# A nanobody at the surface of DIB1

We began with a nanobody whose three CDR loops all rested on its target, the spliceosomal protein DIB1. Every structure and binding effect here was computed, and none was measured.

Target sequence: MGSLTLQDLPSAWHVDQAILSEDTRIVTLRFGTSTQPSCMTMDNLLSKTAPLVQNFAVIYTVDNTAIKDFNAMYELYDPCTVMFFFRNKHIQVDFGTGNNNKINFEVGEKSELVDIMEAVYRGARKGRAGG

Starting nanobody: EVQLVESGGGLVQAGGSLRLSCAASGFDLILNTTTWYRQAPGKEREWVAAIRVGRRTEYADSVKGRFTISRDNSKNTVYLQMNSLKPEDTAVYYCNVRVAVGPYDSEDYWGQGTQVTVSS

Here is the predicted structure of the unmutated complex.
Amino acid sequence: MGSLTLQDLPSAWHVDQAILSEDTRIVTLRFGTSTQPSCMTMDNLLSKTAPLVQNFAVIYTVDNTAIKDFNAMYELYDPCTVMFFFRNKHIQVDFGTGNNNKINFEVGEKSELVDIMEAVYRGARKGRAGG
Amino acid sequence: EVQLVESGGGLVQAGGSLRLSCAASGFDLILNTTTWYRQAPGKEREWVAAIRVGRRTEYADSVKGRFTISRDNSKNTVYLQMNSLKPEDTAVYYCNVRVAVGPYDSEDYWGQGTQVTVSS
Repeated sequence: MGSLTLQDLPSAWHVDQAILSEDTRIVTLRFGTSTQPSCMTMDNLLSKTAPLVQNFAVIYTVDNTAIKDFNAMYELYDPCTVMFFFRNKHIQVDFGTGNNNKINFEVGEKSELVDIMEAVYRGARKGRAGG
Repeated sequence: EVQLVESGGGLVQAGGSLRLSCAASGFDLILNTTTWYRQAPGKEREWVAAIRVGRRTEYADSVKGRFTISRDNSKNTVYLQMNSLKPEDTAVYYCNVRVAVGPYDSEDYWGQGTQVTVSS
């Protein structure tokens, strides 16, 4: 059993660079704060998920109370939000919630999050994210 | 052009099994929710089963334990395995795919349907 400590991005510039840095992997961003209960739950799952998906995804946290640059643009009004990017493109996915931009709902288990990330990666690799 | 083609319907006796297929072209099913609906004559279209992004599956109470939805990504095809069929399952079965077309907008794509008839 293993987990990885999630890297916290310290500025809007670092967020932009993280999104640009990966040619072959999904960039996963968790927006919120490490002290909110829903983020604590999600961060625990993401930490345990990270080693299972590291061949095709990277995962970062972003404190959106300190880094407010994305709040209006991504409508970050939920206490915990996860978004996916591939090759500098925001990946839109119909999770069945009416919001195609993000995971803003509770994910019950690590295995479900792995399945979601695998699906996002496979879809993005087939050209949906890059057009 | 997005196209969905259902197949695998037919006539079967109660207690029997059928496997429906929904083959997609023009987009990838892996990043979309695929849903089976059915419609009997004179009735409203009824939600049956769905497979979401990440392979989470959901079923209507009337089919739980009897039907299984699955996806084969290499064939870009979703299946509905229907076991222990009852006359009440008689309907035209439709495949629906919801495709994100914007941040809050999705389009529904429908196949033409495949007839399932369960005789007693």

Numbering ran sequentially along each chain, without an antibody scheme. In CDR1, I30 and L31 lay against the target from A119 to R128. In CDR2, V53 touched target V93, while R55 and R56 formed salt bridges with D115 and E112 on a target helix. CDR3 supplied mostly polar contacts around target D94 and N100. Each new design carried mutations to the working design, the best nanobody so far.

## The CDRs along the target's loop and helix

G102N was predicted to bind far worse. This CDR3 glycine had hydrogen-bonded through its backbone to target N100. The variant could not be placed reliably; perhaps the loop, as it sat then, needed glycine's flexibility.

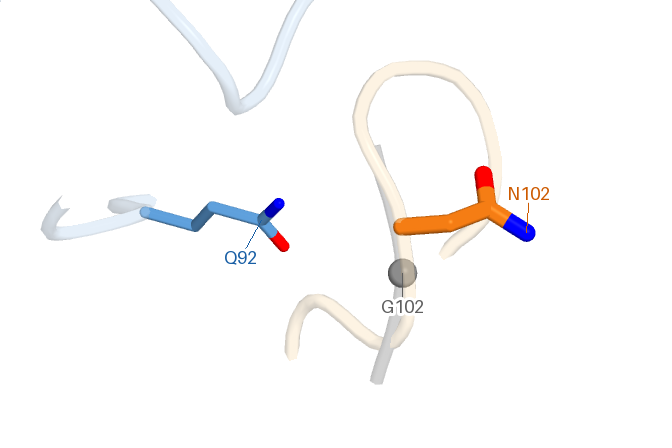
G102N near target Q92, with the old side chain gray, the new one orange and target residues blue. Throughout, dashed lines are the polar contacts of just the one model drawn; the text goes by what most predictions agree on, which may be fewer bonds.

G54H was far inferior by the score. The CDR2 glycine had only grazed target D115 and I116. No dependable pose emerged, possibly because a ring found no room beside the helix.

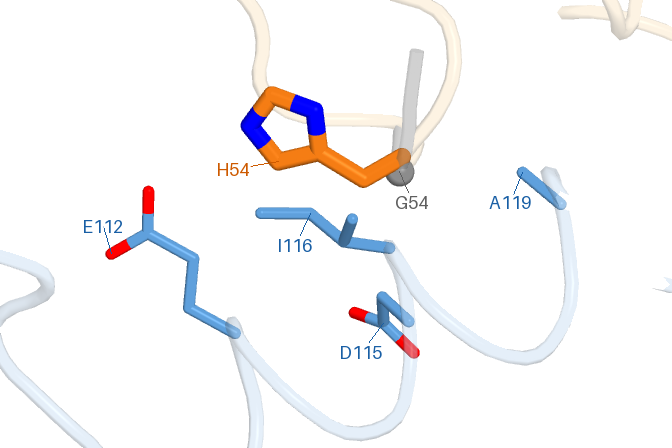
G54H overlaid on the earlier pose, near target D115 and I116.

D28N+G54S+Y104D brought much worse predicted binding. D28 had rested on target K126, and Y104 had hydrogen-bonded to target E75. An aspartate might repel that glutamate, but the new pose was uncertain and no mutation could be singled out.

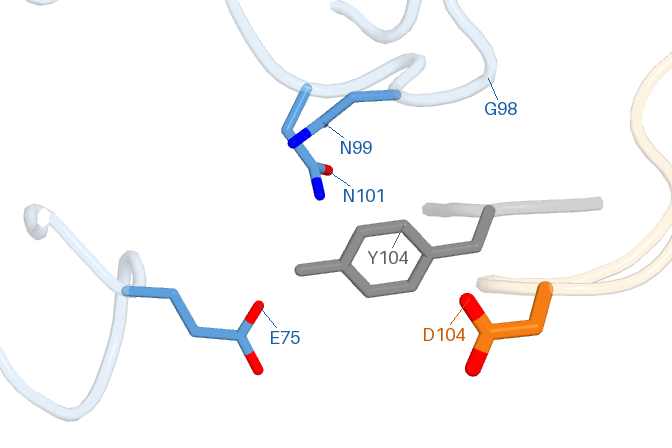
Y104D overlaid on the earlier pose, near target E75 and N99.

R55K+Y104N+S106Y was inferior by the score. Lysine kept the charge that had paired with target D115, but CDR3 gave up the tyrosine facing target E75 and the small serine bonded to target D94 and N100. Replacement contacts remained unresolved.

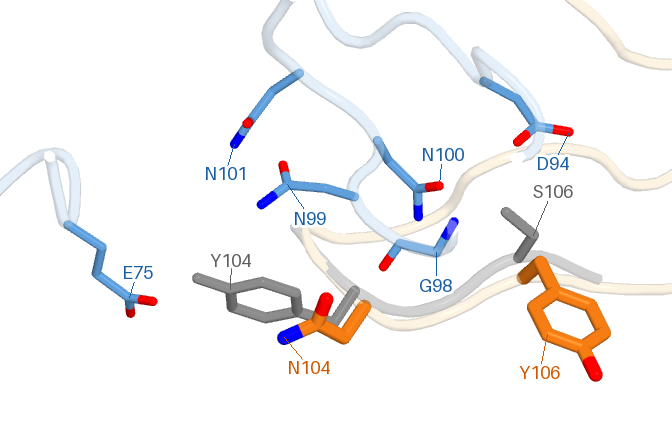
Y104N+S106Y near target E75, D94 and N100.

L31Y+G54V+V99M was predicted to bind much worse. L31 had touched target G123 and R128, while V99 had no lasting partner. All three residues grew, so crowding may explain why no clear pose emerged.

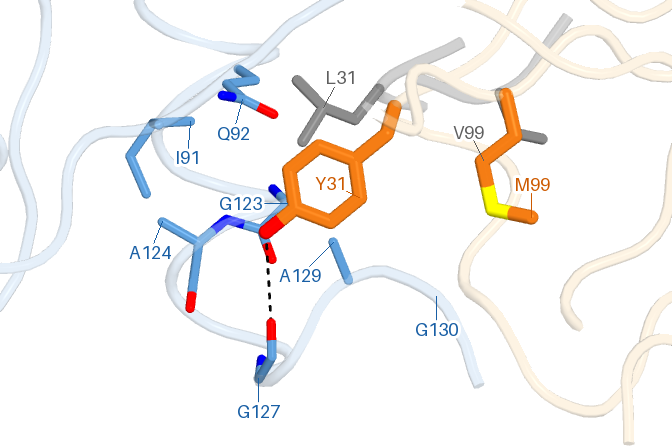
L31Y+V99M near target Q92 and G123.

## CDR2 and the neighboring loops

V53I left predicted binding about the same. Isoleucine kept valine's contact with target V93 and also reached F95 and A119. That extra hydrophobic packing brought no evident gain, so valine stayed.

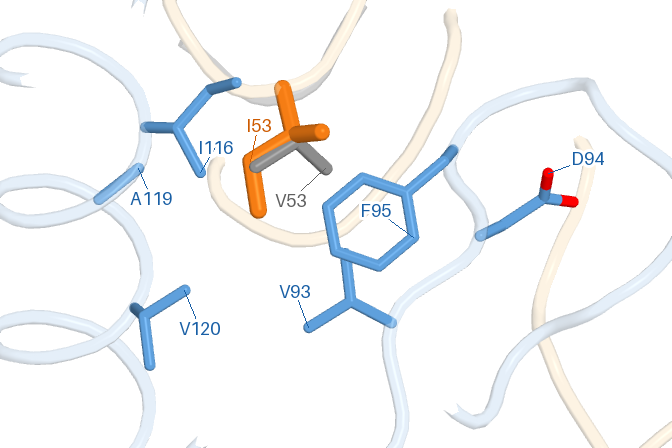
V53I near target V93, F95 and A119.

By the score, V53E+G54H+G102Q was far inferior. It put a charge where valine had met hydrophobic target V93, and it had no trustworthy pose. G54H, already damaging alone, might have been enough to explain this.

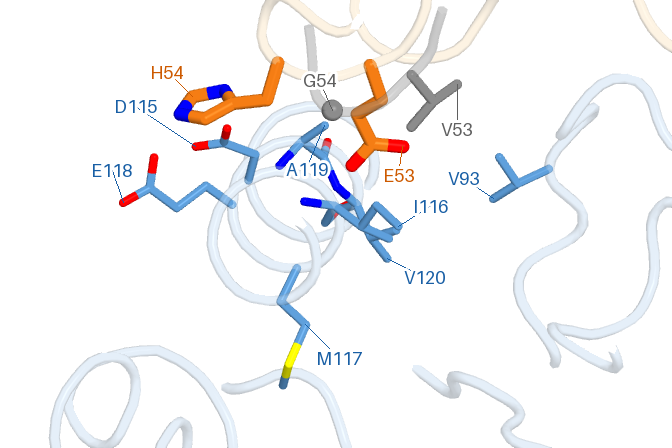
V53E+G54H overlaid on the earlier pose, near target V93 and I116.

R52S+R55A+Y104D was also predicted to bind far worse. The original side chains had bonded to the target's F95 backbone, D115 and E75, respectively. The new placement was unclear, but a more negative binder plausibly suited those acidic partners poorly.

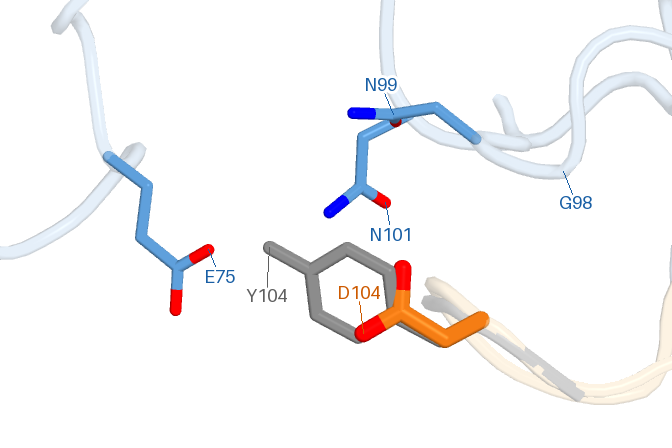
Y104D near target E75 and N99.

V99Q was about level by the score. This CDR3 valine had made no steady contact, and glutamine merely brushed target R128, suggesting a peripheral position. It was not kept.

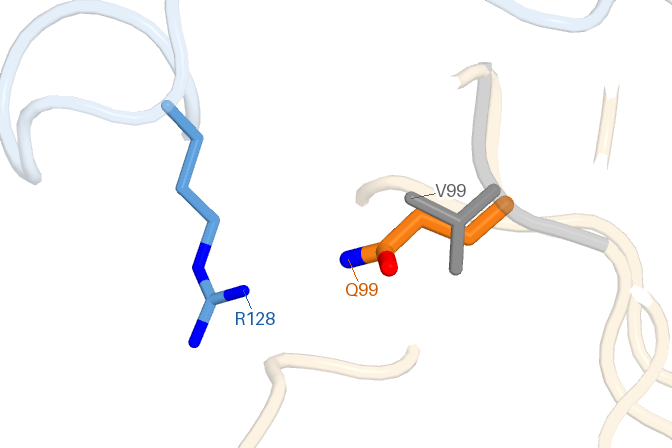
V99Q near target R128.

With I30Y, predicted binding was essentially unchanged. Tyrosine lay against target A119 and R122 just as isoleucine had, so this CDR1 site apparently accepted a ring without rewarding it.

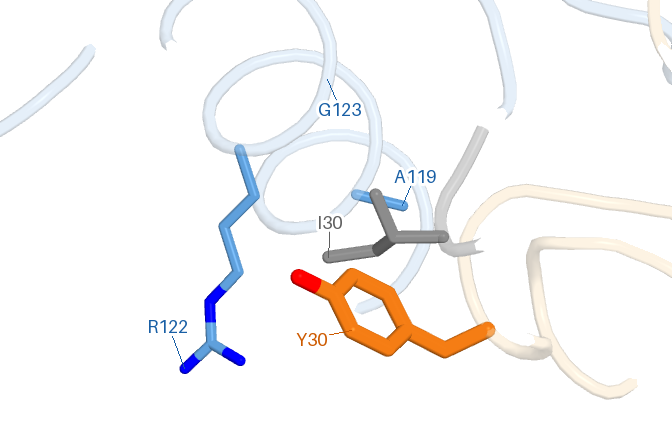
I30Y near target A119 and R122.

R55H+R56L+D105P came out far inferior by the score. It removed the arginines paired with target D115 and E112, and put proline where the backbone had bonded to target N100. Lost charge or a constrained backbone could have hurt, but no reliable pose distinguished them.

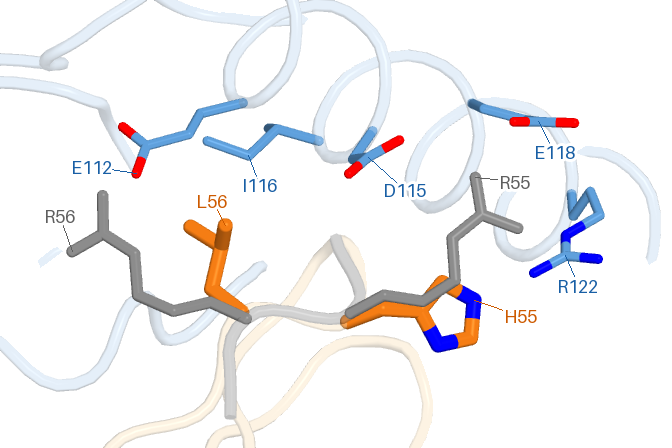
R55H+R56L near target E112 and D115.

R52K+V53S+E58D was predicted to bind better, and it replaced the starting nanobody as the working design. R52 had hydrogen-bonded to the target backbone at F95; K52 did so at G96. Position 53 left target V93 for F95 and F105, while position 58 still had no steady contact.

The whole pose shifted. I30 moved onto target E112 and D115, and L31 settled among target V93, I116, A119 and V120, a hydrophobic patch well suited to leucine. Smaller CDR2 side chains may have allowed this reseating, although no single mutation could take the credit.

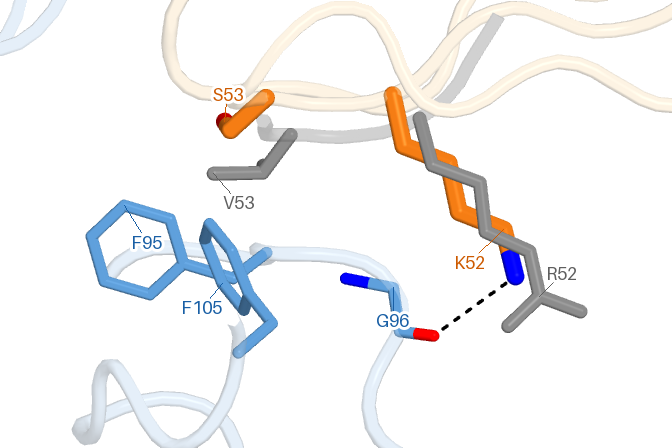
R52K+V53S near target F95, G96 and F105, with the earlier binder overlaid on the variant's pose.

## CDR3 and the patch around binder L31

V101K+P103D+D105G was roughly equal by the score and was set aside. The backbone bonds from P103 and D105 to target N100 vanished, and K101 found no steady partner. As the pose shifted, L31 gained a backbone bond to target F95, perhaps offsetting the losses.

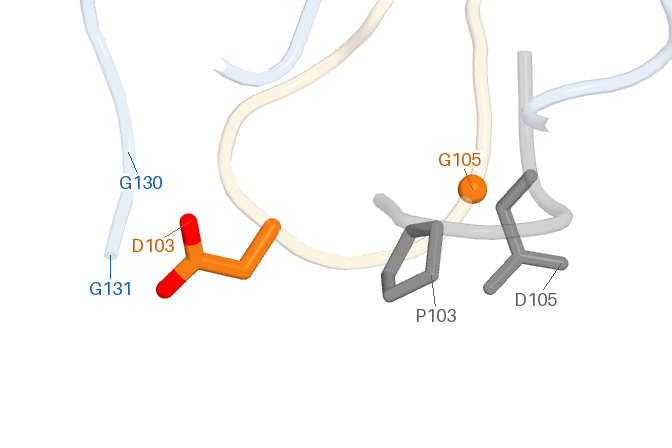
P103D+D105G near target G130 and G131, with the earlier binder overlaid on the variant's pose.

For L31F+K52I+R56Y, predicted binding was far worse. It enlarged the leucine in the hydrophobic patch and replaced K52 and R56, which had donated hydrogen bonds to the target backbone at G96 and F95. Any of these might explain the lack of a clear pose.

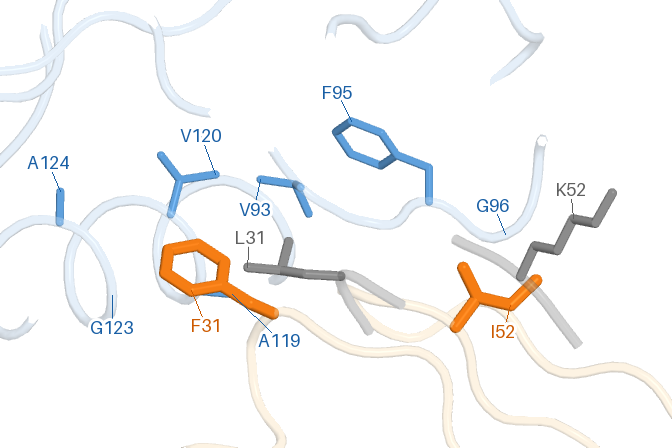
L31F+K52I near target V93, F95 and G96.

L31I+R98Y+D105M was greatly inferior by the score. It removed R98's salt bridge with target D94, moved the branch of side chain 31 closer to the backbone, and replaced a residue bonded to target N100. Without a dependable pose, these effects stayed entangled.

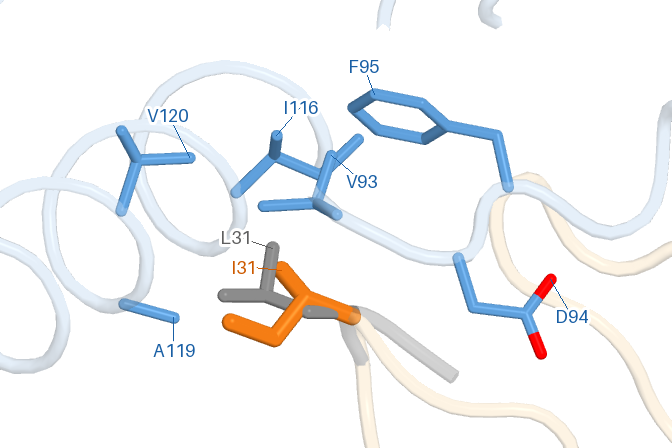
L31I near target V93, I116 and V120.

L31D+R56N+V101I was predicted to bind much worse. V101 had only skimmed target A129, so likelier causes were a charge in the hydrophobic patch and the loss of arginine's reach to target F95 and F105. The variant's placement was uncertain.

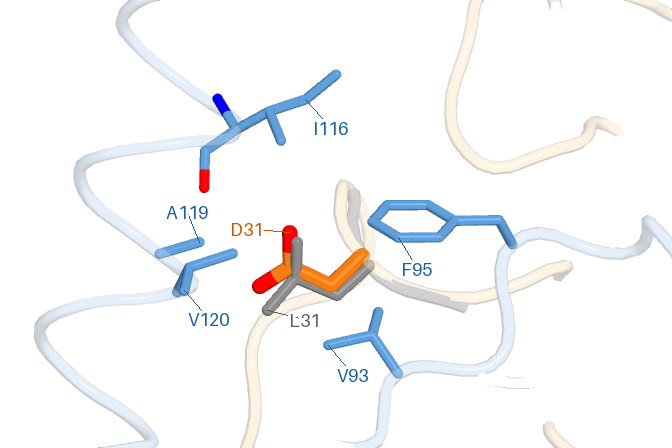
L31D overlaid on the earlier pose, near target V93, I116 and V120.

## The CDR3 tip and the CDR2 turn

G102N, now made alongside R52K+V53S+E58D, was superior by the score and joined the working design. Glycine's backbone bond to target N100 gave way to glancing contacts with target N99 and G131. Elsewhere, L31 gained packing and a backbone bond with target F95, while K52 lost its bond to target G96 and A100 left target Q92 and V93.

The local contacts did not explain the gain. Because this same mutation had been far inferior in the starting nanobody, its effect probably depended on how the binder was seated.

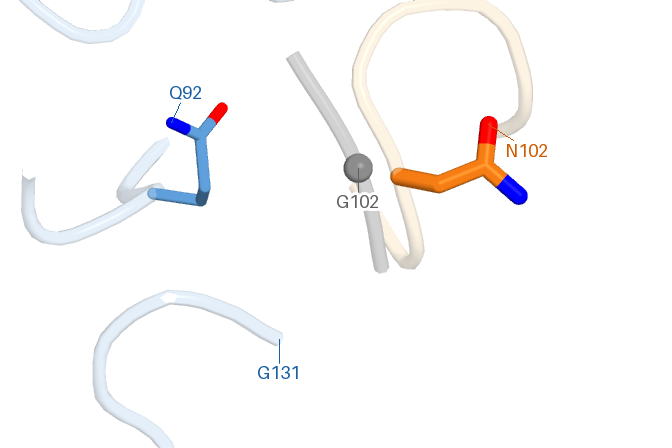
G102N near target Q92 and G131.

S53T+R55L+R56K was predicted to bind worse and was dropped. T53 added contact with target I116, but L55 could not keep arginine's salt bridge, by then with target E112, and K56 lost hold of target F95 and F105. The pose moved, and L31 separated from target F95 and V120. Positive charge alone seemed insufficient at position 56.

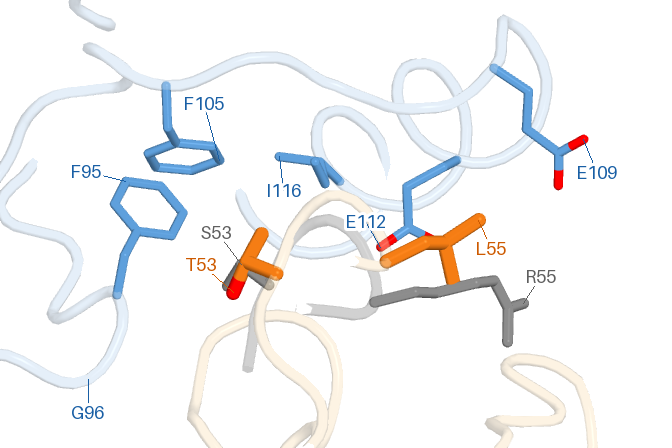
S53T+R55L near target F95, F105 and E112.

## The interface as a whole

The best design carried R52K+V53S+E58D+G102N. It was predicted to bind far better than the start, with moderate confidence in its modelled interface.

Final nanobody: EVQLVESGGGLVQAGGSLRLSCAASGFDLILNTTTWYRQAPGKEREWVAAIKSGRRTDYADSVKGRFTISRDNSKNTVYLQMNSLKPEDTAVYYCNVRVAVNPYDSEDYWGQGTQVTVSS

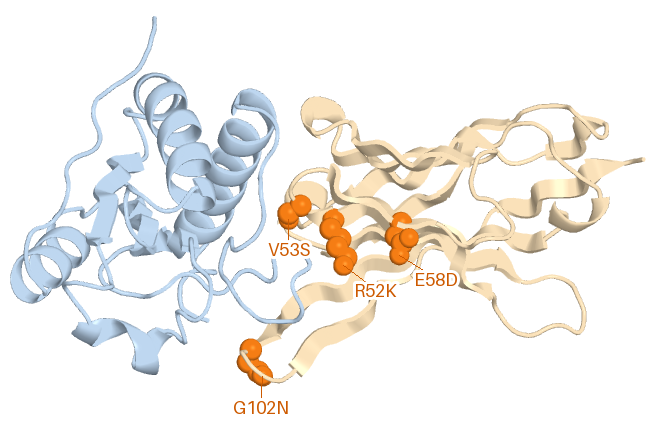
The final complex, with DIB1 pale blue, the nanobody pale orange and the mutated side chains as orange spheres.

What did DIB1 want from a binder? The predictions favored a leucine at 31, nestled among target V93, F95, I116, A119 and V120, with its backbone bonded to F95. Nearby, they favored a combination that included K52 against target G96 and a small S53 against target F95 and F105, where the long R56 also reached.

Complementary charges and polar groups lined the helix: binder R55 and framework R71 paired with target E112, framework N73 bonded to target E112 and D115, and binder D28 paired with target R122. The CDR3 tip appeared more forgiving in this pose, and asparagine at 102 was favored only after CDR2 had changed.

The predictions argued against histidine at 54 in the starting pose. They also disfavored every design that replaced L31, R55 or R56, although those warnings all came from combined mutations.